The binder covers a patch of a peptidyl-prolyl cis-trans isomerase where an exposed tryptophan, a phenylalanine and other greasy side chains lie among charged ones. It starts as a 70-residue minibinder that meets this surface with its first and third helices and a loop. Every structure and outcome here comes from calculation, not experiment.

Target: MTMTATLHTSKGDIKINLFPDQAPKTVANFAGLAEGTIEWTDPKTREKSSESLYAGTVFHRVIDGFMIQGGDPLGTGTGGPGFKFADEFHPELSFDRPYLLAMANSGPSTNGSQFFVTTAATTWLNFKHTIFGEVADQESRDVVDAIGTTKVGPGDRPAEPITINSVTITRD

Starting binder: MEELRRELERIGREFFKSTGRKAGKESYRELIEILLKLPISPDEASNIAFNFLIGSEEERKRYLEKYRKQ

The predicted pose of the binder on its target:
């Protein structure tokens, strides 16, 4: 199975090849939250939602030379979908190159909805963050870089919001 | 203990090299010494270290204050 995510952002589209064979649960959760096929708890309202979690969220933390981070329904870095799931490390996946998609977390097996896309090799994250995709083409890498070099304020928050308007999942 | 110290030092070295940042270098050295004394797993220590490094100046101060008292 081939799965691709397209993040339709205010800076352009980012097409990502997902790794459903290497990180099946992580990919399923990401795609389900993106498509609204997984129920989650909205931290703003504390009510269950089946809306797309990622639509309208922002890249709330951007560190030039490292990564861009988003996927928090609160937009602050403190939120998530109201559930956590296990890490899915694969021995052949390493942060040995930039433009990898990985889960943010607050420790072992605390994956929720937040994710990051790297802009540098970050091998010190190996086996600490689940890698579940990679940016598919140069046009998308250029968009990631445009986000990754944006002006930031306190907490590495982009000075002007960069939004994920929607996420499209393509299955072949 | 020495393996964890090396890992925490590598994490900081790679982060500062990759980002070009200088803020937090001195306080990160202090954090390493604190983490090595805590009864926590290497994975927990690494996560605290990572969250410290990506934090703001104010957040880094809060981390130091929090863990100095443990």
């Amino acid at each position: 199975m081939t799965m691709t995510a397209t993040l339709h952002t205010s800076k352009g589209d980012i097409k990502i090849n997902l790794f459903p064979d290497q990180a099946p649960k992580t990919v399923a959760n990401f795609a389900g939250l993106a498509e609204g096929t997984i129920e989650w708890t909205d931290p703003k309202t504390r009510e269950k939602s089946s809306e797309s979690l990622y639509a309208g969220t922002v890249f709330h933390r951007v560190i030039d030379g490292f990564m861009i981070q988003g996927g928090d329904p609160l937009g602050t870095g403190t939120g998530g979908p109201g559930f956590k799931f296990a890490d899915e490390f694969h021995p052949e996946l390493s942060f040995d190159r930039p433009y990898l998609l990985a889960m943010a977390n607050s420790g072992p097996s605390t994956n929720g909805s937040q994710f990051f896309v790297t802009t540098a090799a970050t091998t010190w994250l190996n086996f600490k963050h689940t890698i579940f995709g990679e940016v598919a083409d140069q046009e998308s890498r250029d968009v990631v870089d445009a986000i990754g070099t944006t002006k930031v304020g306190p907490g590495d928050r982009p000075a002007e919001p960069i939004t994920i308007n929607s996420v499209t999942i393509t299955r072949d | 203990m020495e393996e964890l110290r090396r890992e925490l030092e590598r994490i900081g070295r790679e982060f500062f090299k990759s980002t070009g940042r200088k803020a937090g270098k001195e306080s990160y050295r202090e954090l390493i010494e604190i983490l090595l004394k805590l009864p926590i797993s290497p994975d927990e220590a690494s996560n605290i270290a990572f969250n410290f490094l990506i934090g703001s100046e104010e957040e880094r101060k809060r981390y130091l204050e929090k863990y100095r008292k443990q």

## Trial 1: Position 21

What does R21M do to the binder's loop? It is predicted to bind far worse. Arg21 lies against the target's Ile63 and forms a salt bridge with its Asp156. Methionine is long but uncharged, and no reliable complex is modelled, which suggests the charge matters.

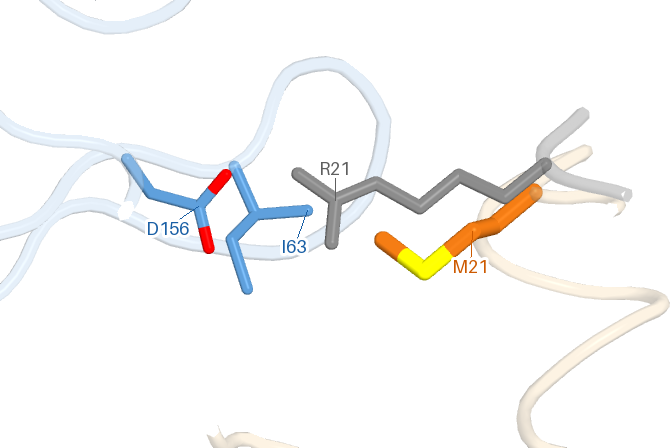
R21M near Ile63 and Asp156, with the old side chain gray, the new one orange and target residues blue. These views use one predicted model apiece and draw its polar contacts as dashes; the discussion ignores those that don't recur across predictions.

## Trial 2: Position 18

How does S18I fare in the first helix? The calculation favors it, and it enters the working design. Ser18 hydrogen-bonds to the backbone of the target's Gly65, whereas isoleucine rests against its Phe66 and Trp124. Covering those rings probably outweighs an exposed hydrogen bond.

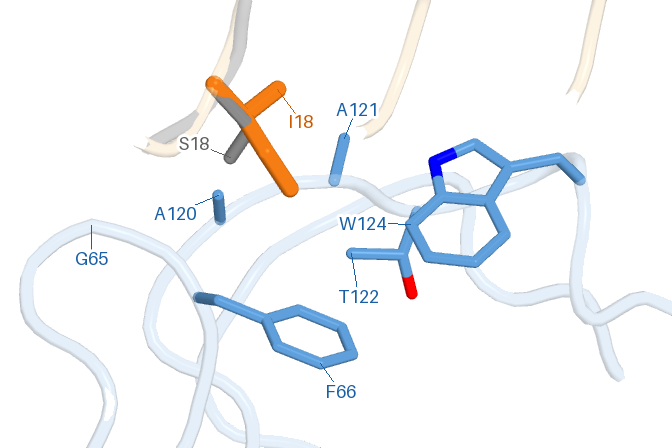
S18I beside the target's Gly65, Phe66 and Trp124.

## Trial 3: Positions 10 and 54

What if R10M, in the first helix, accompanies I54Q, in the third? The pair is expected to reduce affinity sharply. Arg10 normally leans on the target's Trp124, and Ile54 on its Arg61 and Ile63. The variant has no dependable placement, and neither mutation can be blamed individually.

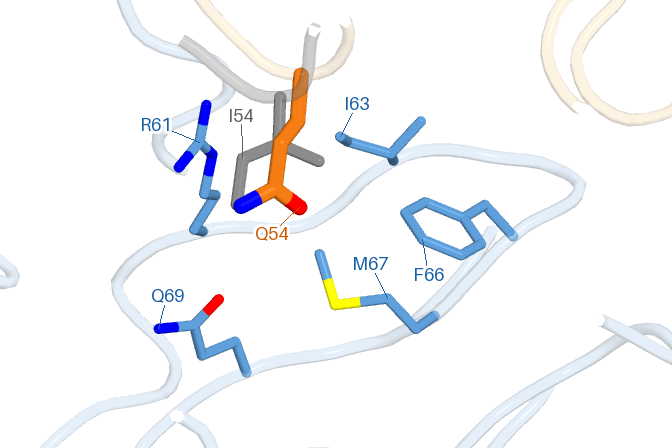
I54Q among the target's Arg61, Ile63 and Phe66.

## Trial 4: Positions 21 and 59

And R21G with E59L, in the fourth helix? Together they are predicted to be very damaging. The binder's Arg21 pairs with the target's Asp156, and its Glu59 with the target's Arg61. Neither replacement can form a salt bridge, and the model finds no convincing fit, though each mutation's share is unknown.

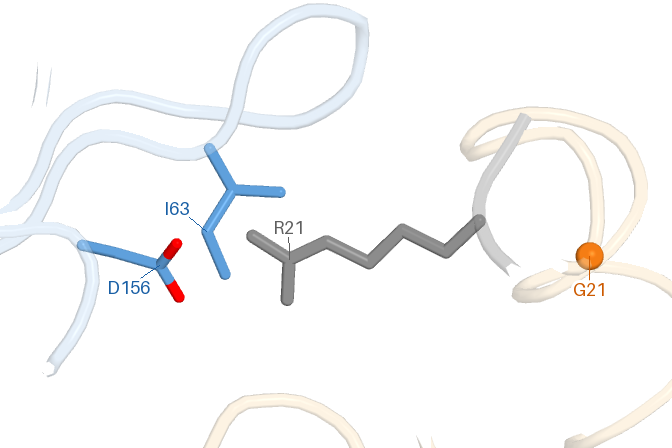
R21G, laid onto the earlier design's pose, near the target's Ile63 and Asp156.

## Trial 5: Positions 15 and 18

What follows from F15G and I18A in the first helix? The calculation strongly disfavors them, leaving the binder's placement uncertain. Phe15 and Ile18 both cover the target's Phe66 and Trp124. Shrinking them together removes much nonpolar surface, and glycine may also loosen the helix.

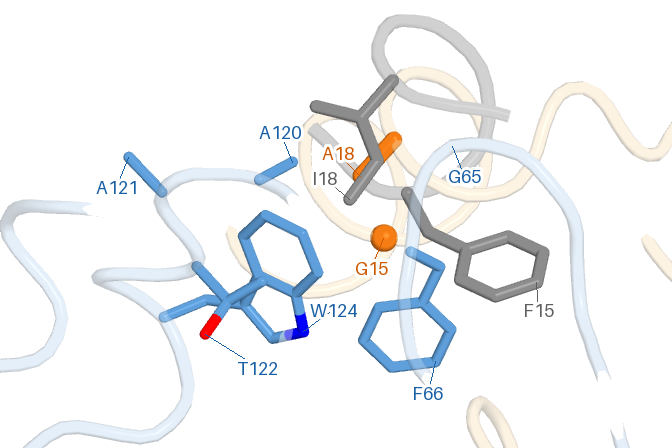
F15G and I18A by the target's Phe66 and Trp124.

## Trial 6: Position 21

What about R21A alone? Binding is predicted to be much worse, with no trustworthy complex. Alanine cannot pair with the target's Asp156. Since long methionine and short alanine fare alike, the missing positive charge is the likeliest cause.

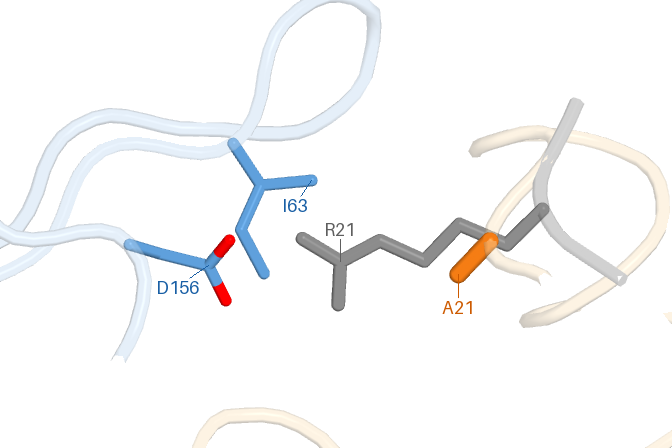
R21A near the target's Ile63 and Asp156.

## Trial 7: Position 18

How does I18Y compare with the working design? A large drop in affinity is expected. Isoleucine fits against the target's Phe66 and Trp124, but tyrosine yields no settled arrangement. Its ring may be too bulky for this space.

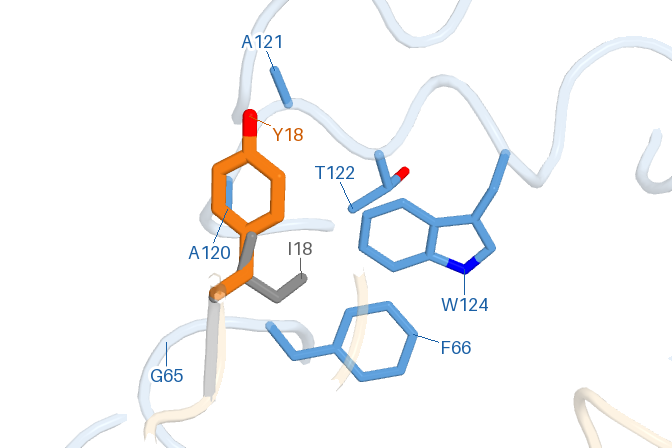
I18Y beside the target's Phe66 and Trp124.

## Trial 8: Position 54

What happens with I54D? It is predicted to be highly damaging, and no credible complex emerges. Ile54 contacts the target's Arg61 and Ile63. Although aspartate might pair with arginine, it probably pays too much for shedding water beside greasy neighbours.

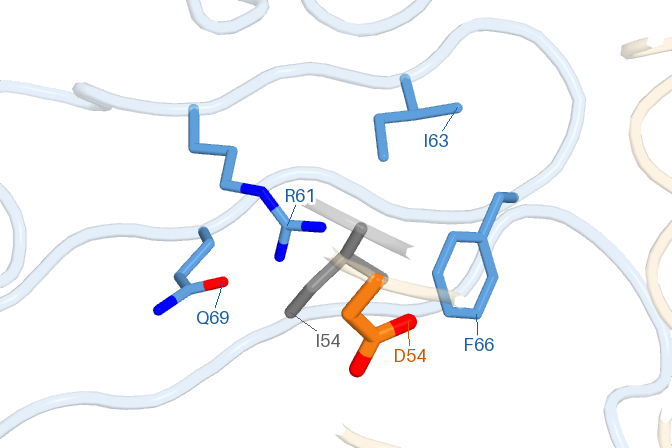
I54D among the target's Arg61, Ile63 and Phe66.

## Trial 9: Position 50

What does F50I do in the third helix? It is expected to enhance affinity and is carried forward. Phe50 touches the target's Phe66, Trp124, Leu125 and His129, while the smaller isoleucine touches Trp124, Leu125 and Lys128.

The interface shifts around it. The target's Lys128 swaps its salt bridge from the binder's Glu7 to Asp43. The binder's Arg21 and Asn47 gain contact with the target's Ile63 and Pro108 respectively, while Ile54 loses its packing against Arg61 and Ile63. The benefit may lie in this resettling.

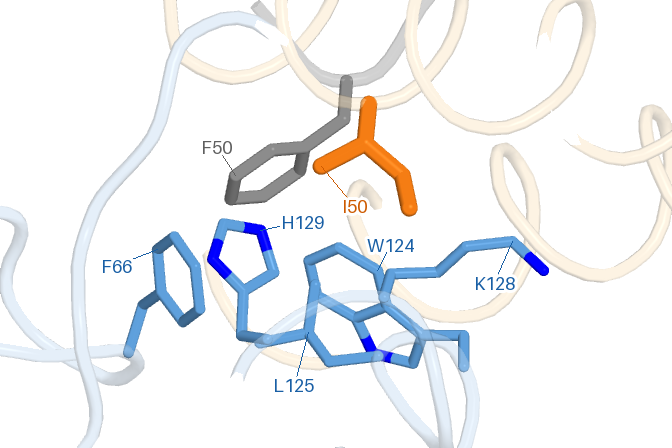
F50I among the target's Phe66, Trp124, Leu125, Lys128 and His129.

## Trial 10: Position 19

Where does T19M, in the first helix, leave the design? It is predicted to bind far worse. Thr19 sits against the target's Ile63, and with methionine the binder cannot be placed reliably. The longer side chain may crowd the site.

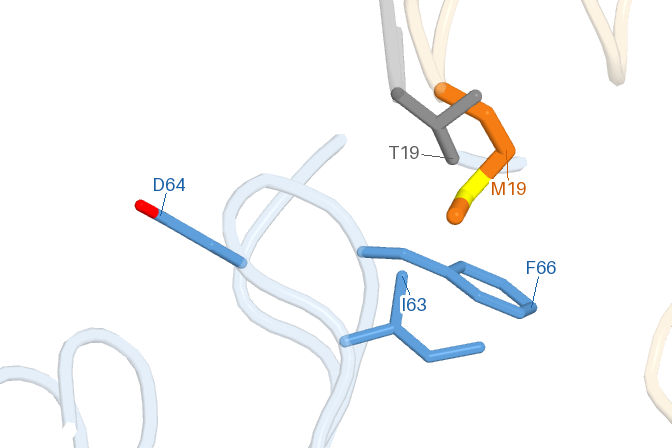
T19M near the target's Ile63, Asp64 and Phe66.

## Trial 11: Positions 21 and 54

How do R21A and I54Y fare together? They are heavily disfavored by the calculation, with no dependable complex. Arg21 engages the target's Ile63 and Asp156, while Ile54 now touches its Phe66 and makes a backbone hydrogen bond to its Arg61. R21A was already damaging alone, so this says little about tyrosine.

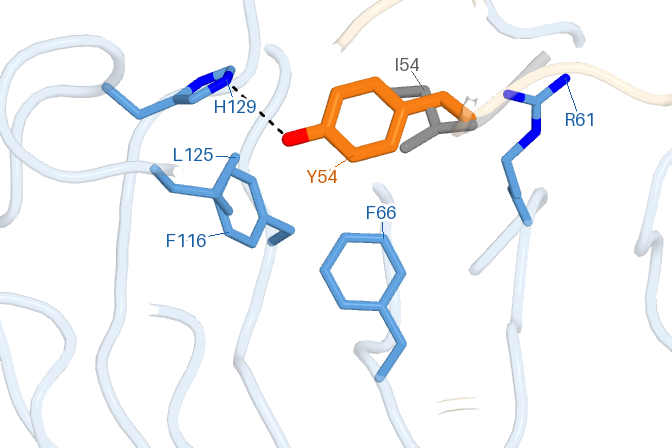
I54Y near the target's Arg61, Phe66 and Leu125.

## Trial 12: Position 47

What comes of N47A in the third helix? It is predicted to be advantageous and joins the working design. Asn47 presses on the target's Gly107 and Pro108, a loop that alanine only brushes. The target's Lys128 returns from the binder's Asp43 to Glu7, and Ile50 leaves the target's Trp124. Alanine may relieve crowding or steady the helix.

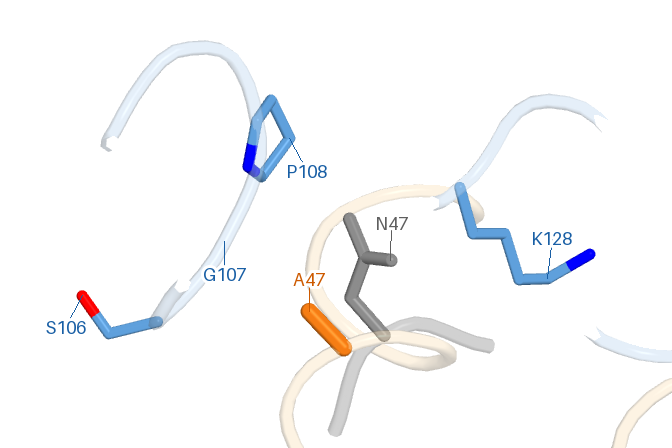
N47A beside the target's Ser106, Gly107 and Pro108.

## Trial 13: Position 19

How does T19S fare? It is predicted to be tolerated, with no clear change, so threonine stays. Serine lacks threonine's methyl group and only grazes the target's Ile63. Given the methionine result, staying small seems more important than this contact.

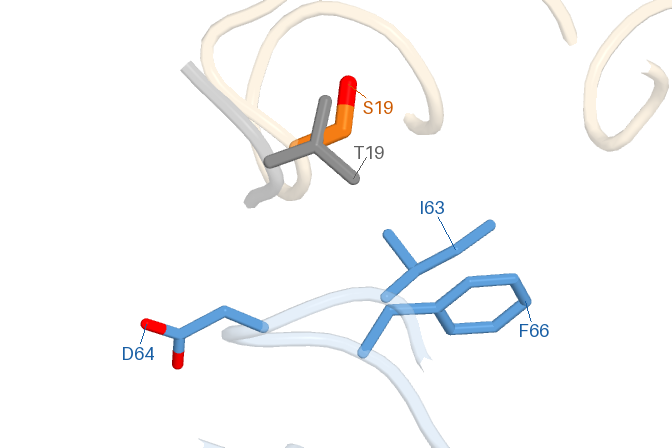
T19S near the target's Ile63, Asp64 and Phe66.

## Trial 14: Position 18

And I18V? Predicted binding is about the same, and isoleucine is retained. Valine only skims the target's Phe66, Trp124 and their neighbours, where isoleucine makes closer contact. A compact, branched nonpolar side chain apparently suffices.

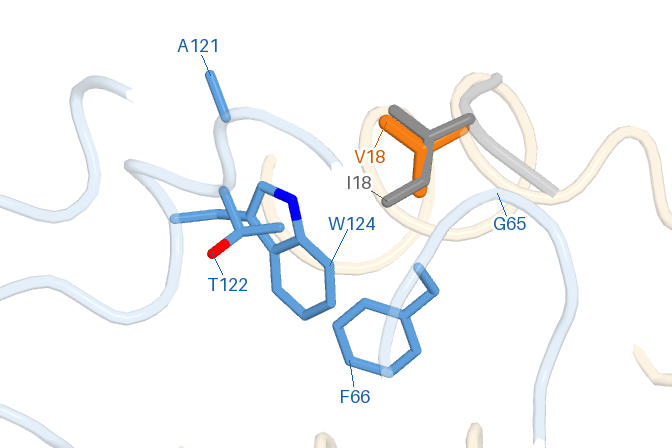
I18V beside the target's Gly65, Phe66 and Trp124.

## Trial 15: Position 14

What does E14I do in the first helix? It is expected to reduce affinity greatly. Both glutamate and isoleucine lie against the target's Trp124, so the contacts do not explain the loss. A greasier side chain beside a tryptophan is no guarantee of a gain.

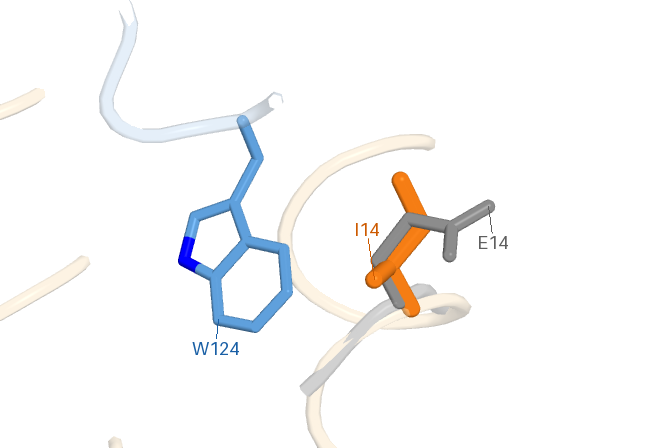
E14I against the target's Trp124.

## Trial 16: Position 54

What is the effect of I54S? The design is predicted to bind worse. Serine hydrogen-bonds to the target's Arg61 but gives up isoleucine's contact with its Ile63 and Phe66. Even with the binder's Ile50 regaining the target's Trp124, the lost nonpolar cover seems to cost more.

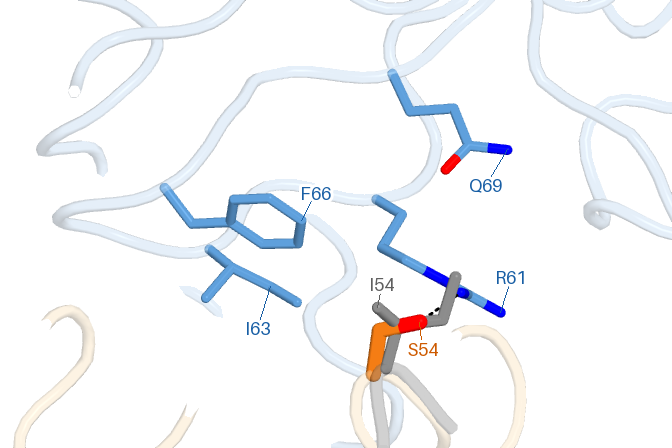
I54S among the target's Arg61, Ile63 and Phe66.

## Trial 17: Position 10

How does R10W compare? The calculation sees little difference, so arginine remains. Arg10 rests on the target's Trp124, close to the like charge of its Lys128. Tryptophan removes that charge and touches the target's Thr123 as well as Trp124, without evident benefit.

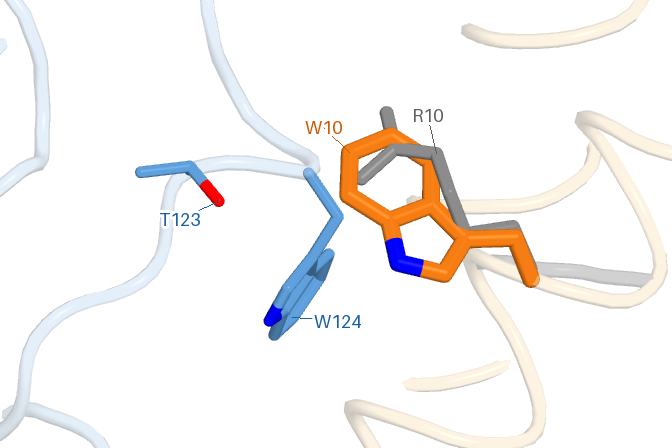
R10W by the target's Thr123 and Trp124.

## Trial 18: Positions 50 and 69

What if I50F is combined with K69S, in the fourth helix? The pair is predicted to bind better, and both are kept. Ile50 touches the target's Leu125 and Lys128, whereas phenylalanine reaches Phe66, Trp124, Leu125 and His129. The binder's Ile11 also gains the target's Lys128, and Ile54 packs against its Arg61 again. Neither residue at position 69 makes lasting contact.

The ring is a plausible source of the gain, but the mutations are not separated. Phenylalanine lost to isoleucine earlier, when Asn47 was present, so the preference may depend on its surroundings.

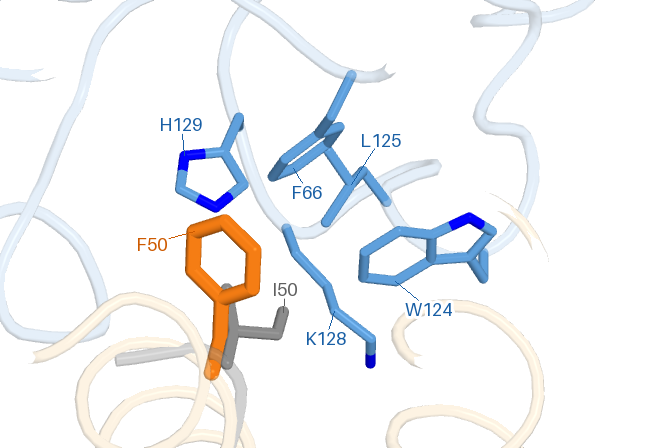
I50F among the target's Phe66, Trp124, Leu125, Lys128 and His129.

## What the target wants

The best design carries S18I, N47A and K69S, with Phe50 restored, and is predicted to bind far better than the start.

Final binder: MEELRRELERIGREFFKITGRKAGKESYRELIEILLKLPISPDEASAIAFNFLIGSEEERKRYLEKYRSQ

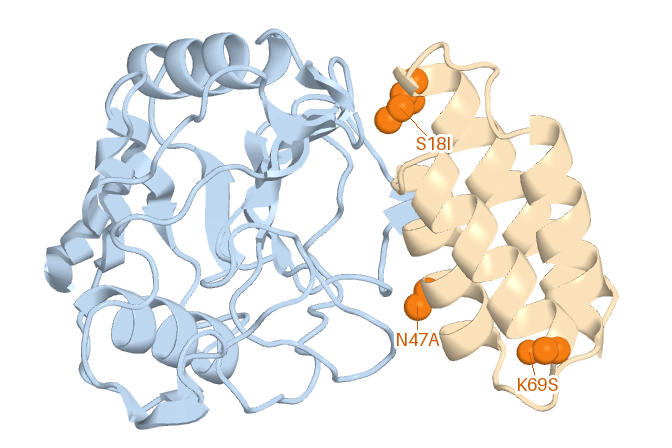
The final complex, with the target pale blue, the binder pale orange and side chains that differ from the start as orange spheres.

The predictions favor nonpolar cover for the target's Phe66, Trp124 and Leu125, supplied by the binder's Phe15 and Phe50 with help from Ile11. Isoleucine can also serve at 50. Position 54 prefers isoleucine to serine or aspartate, facing the target's Arg61 and Ile63. Position 18 suits isoleucine or valine, although Ile18 is not among the final model's clear contacts.

Around this core, the calculations favor keeping the binder's Arg21 opposite the target's Asp156, and Glu14 beside its Trp124. The binder's Glu7 and Glu59 pair with the target's Lys128 and Arg61, though neither is tested alone. Position 19 suits a small side chain, 47 favors alanine over asparagine, and 10 accepts arginine or tryptophan.

The changes they warn against most are removing the charge at 21, placing aspartate at 54 or isoleucine at 14, shrinking 15 and 18 together, and adding bulk at 18 or 19.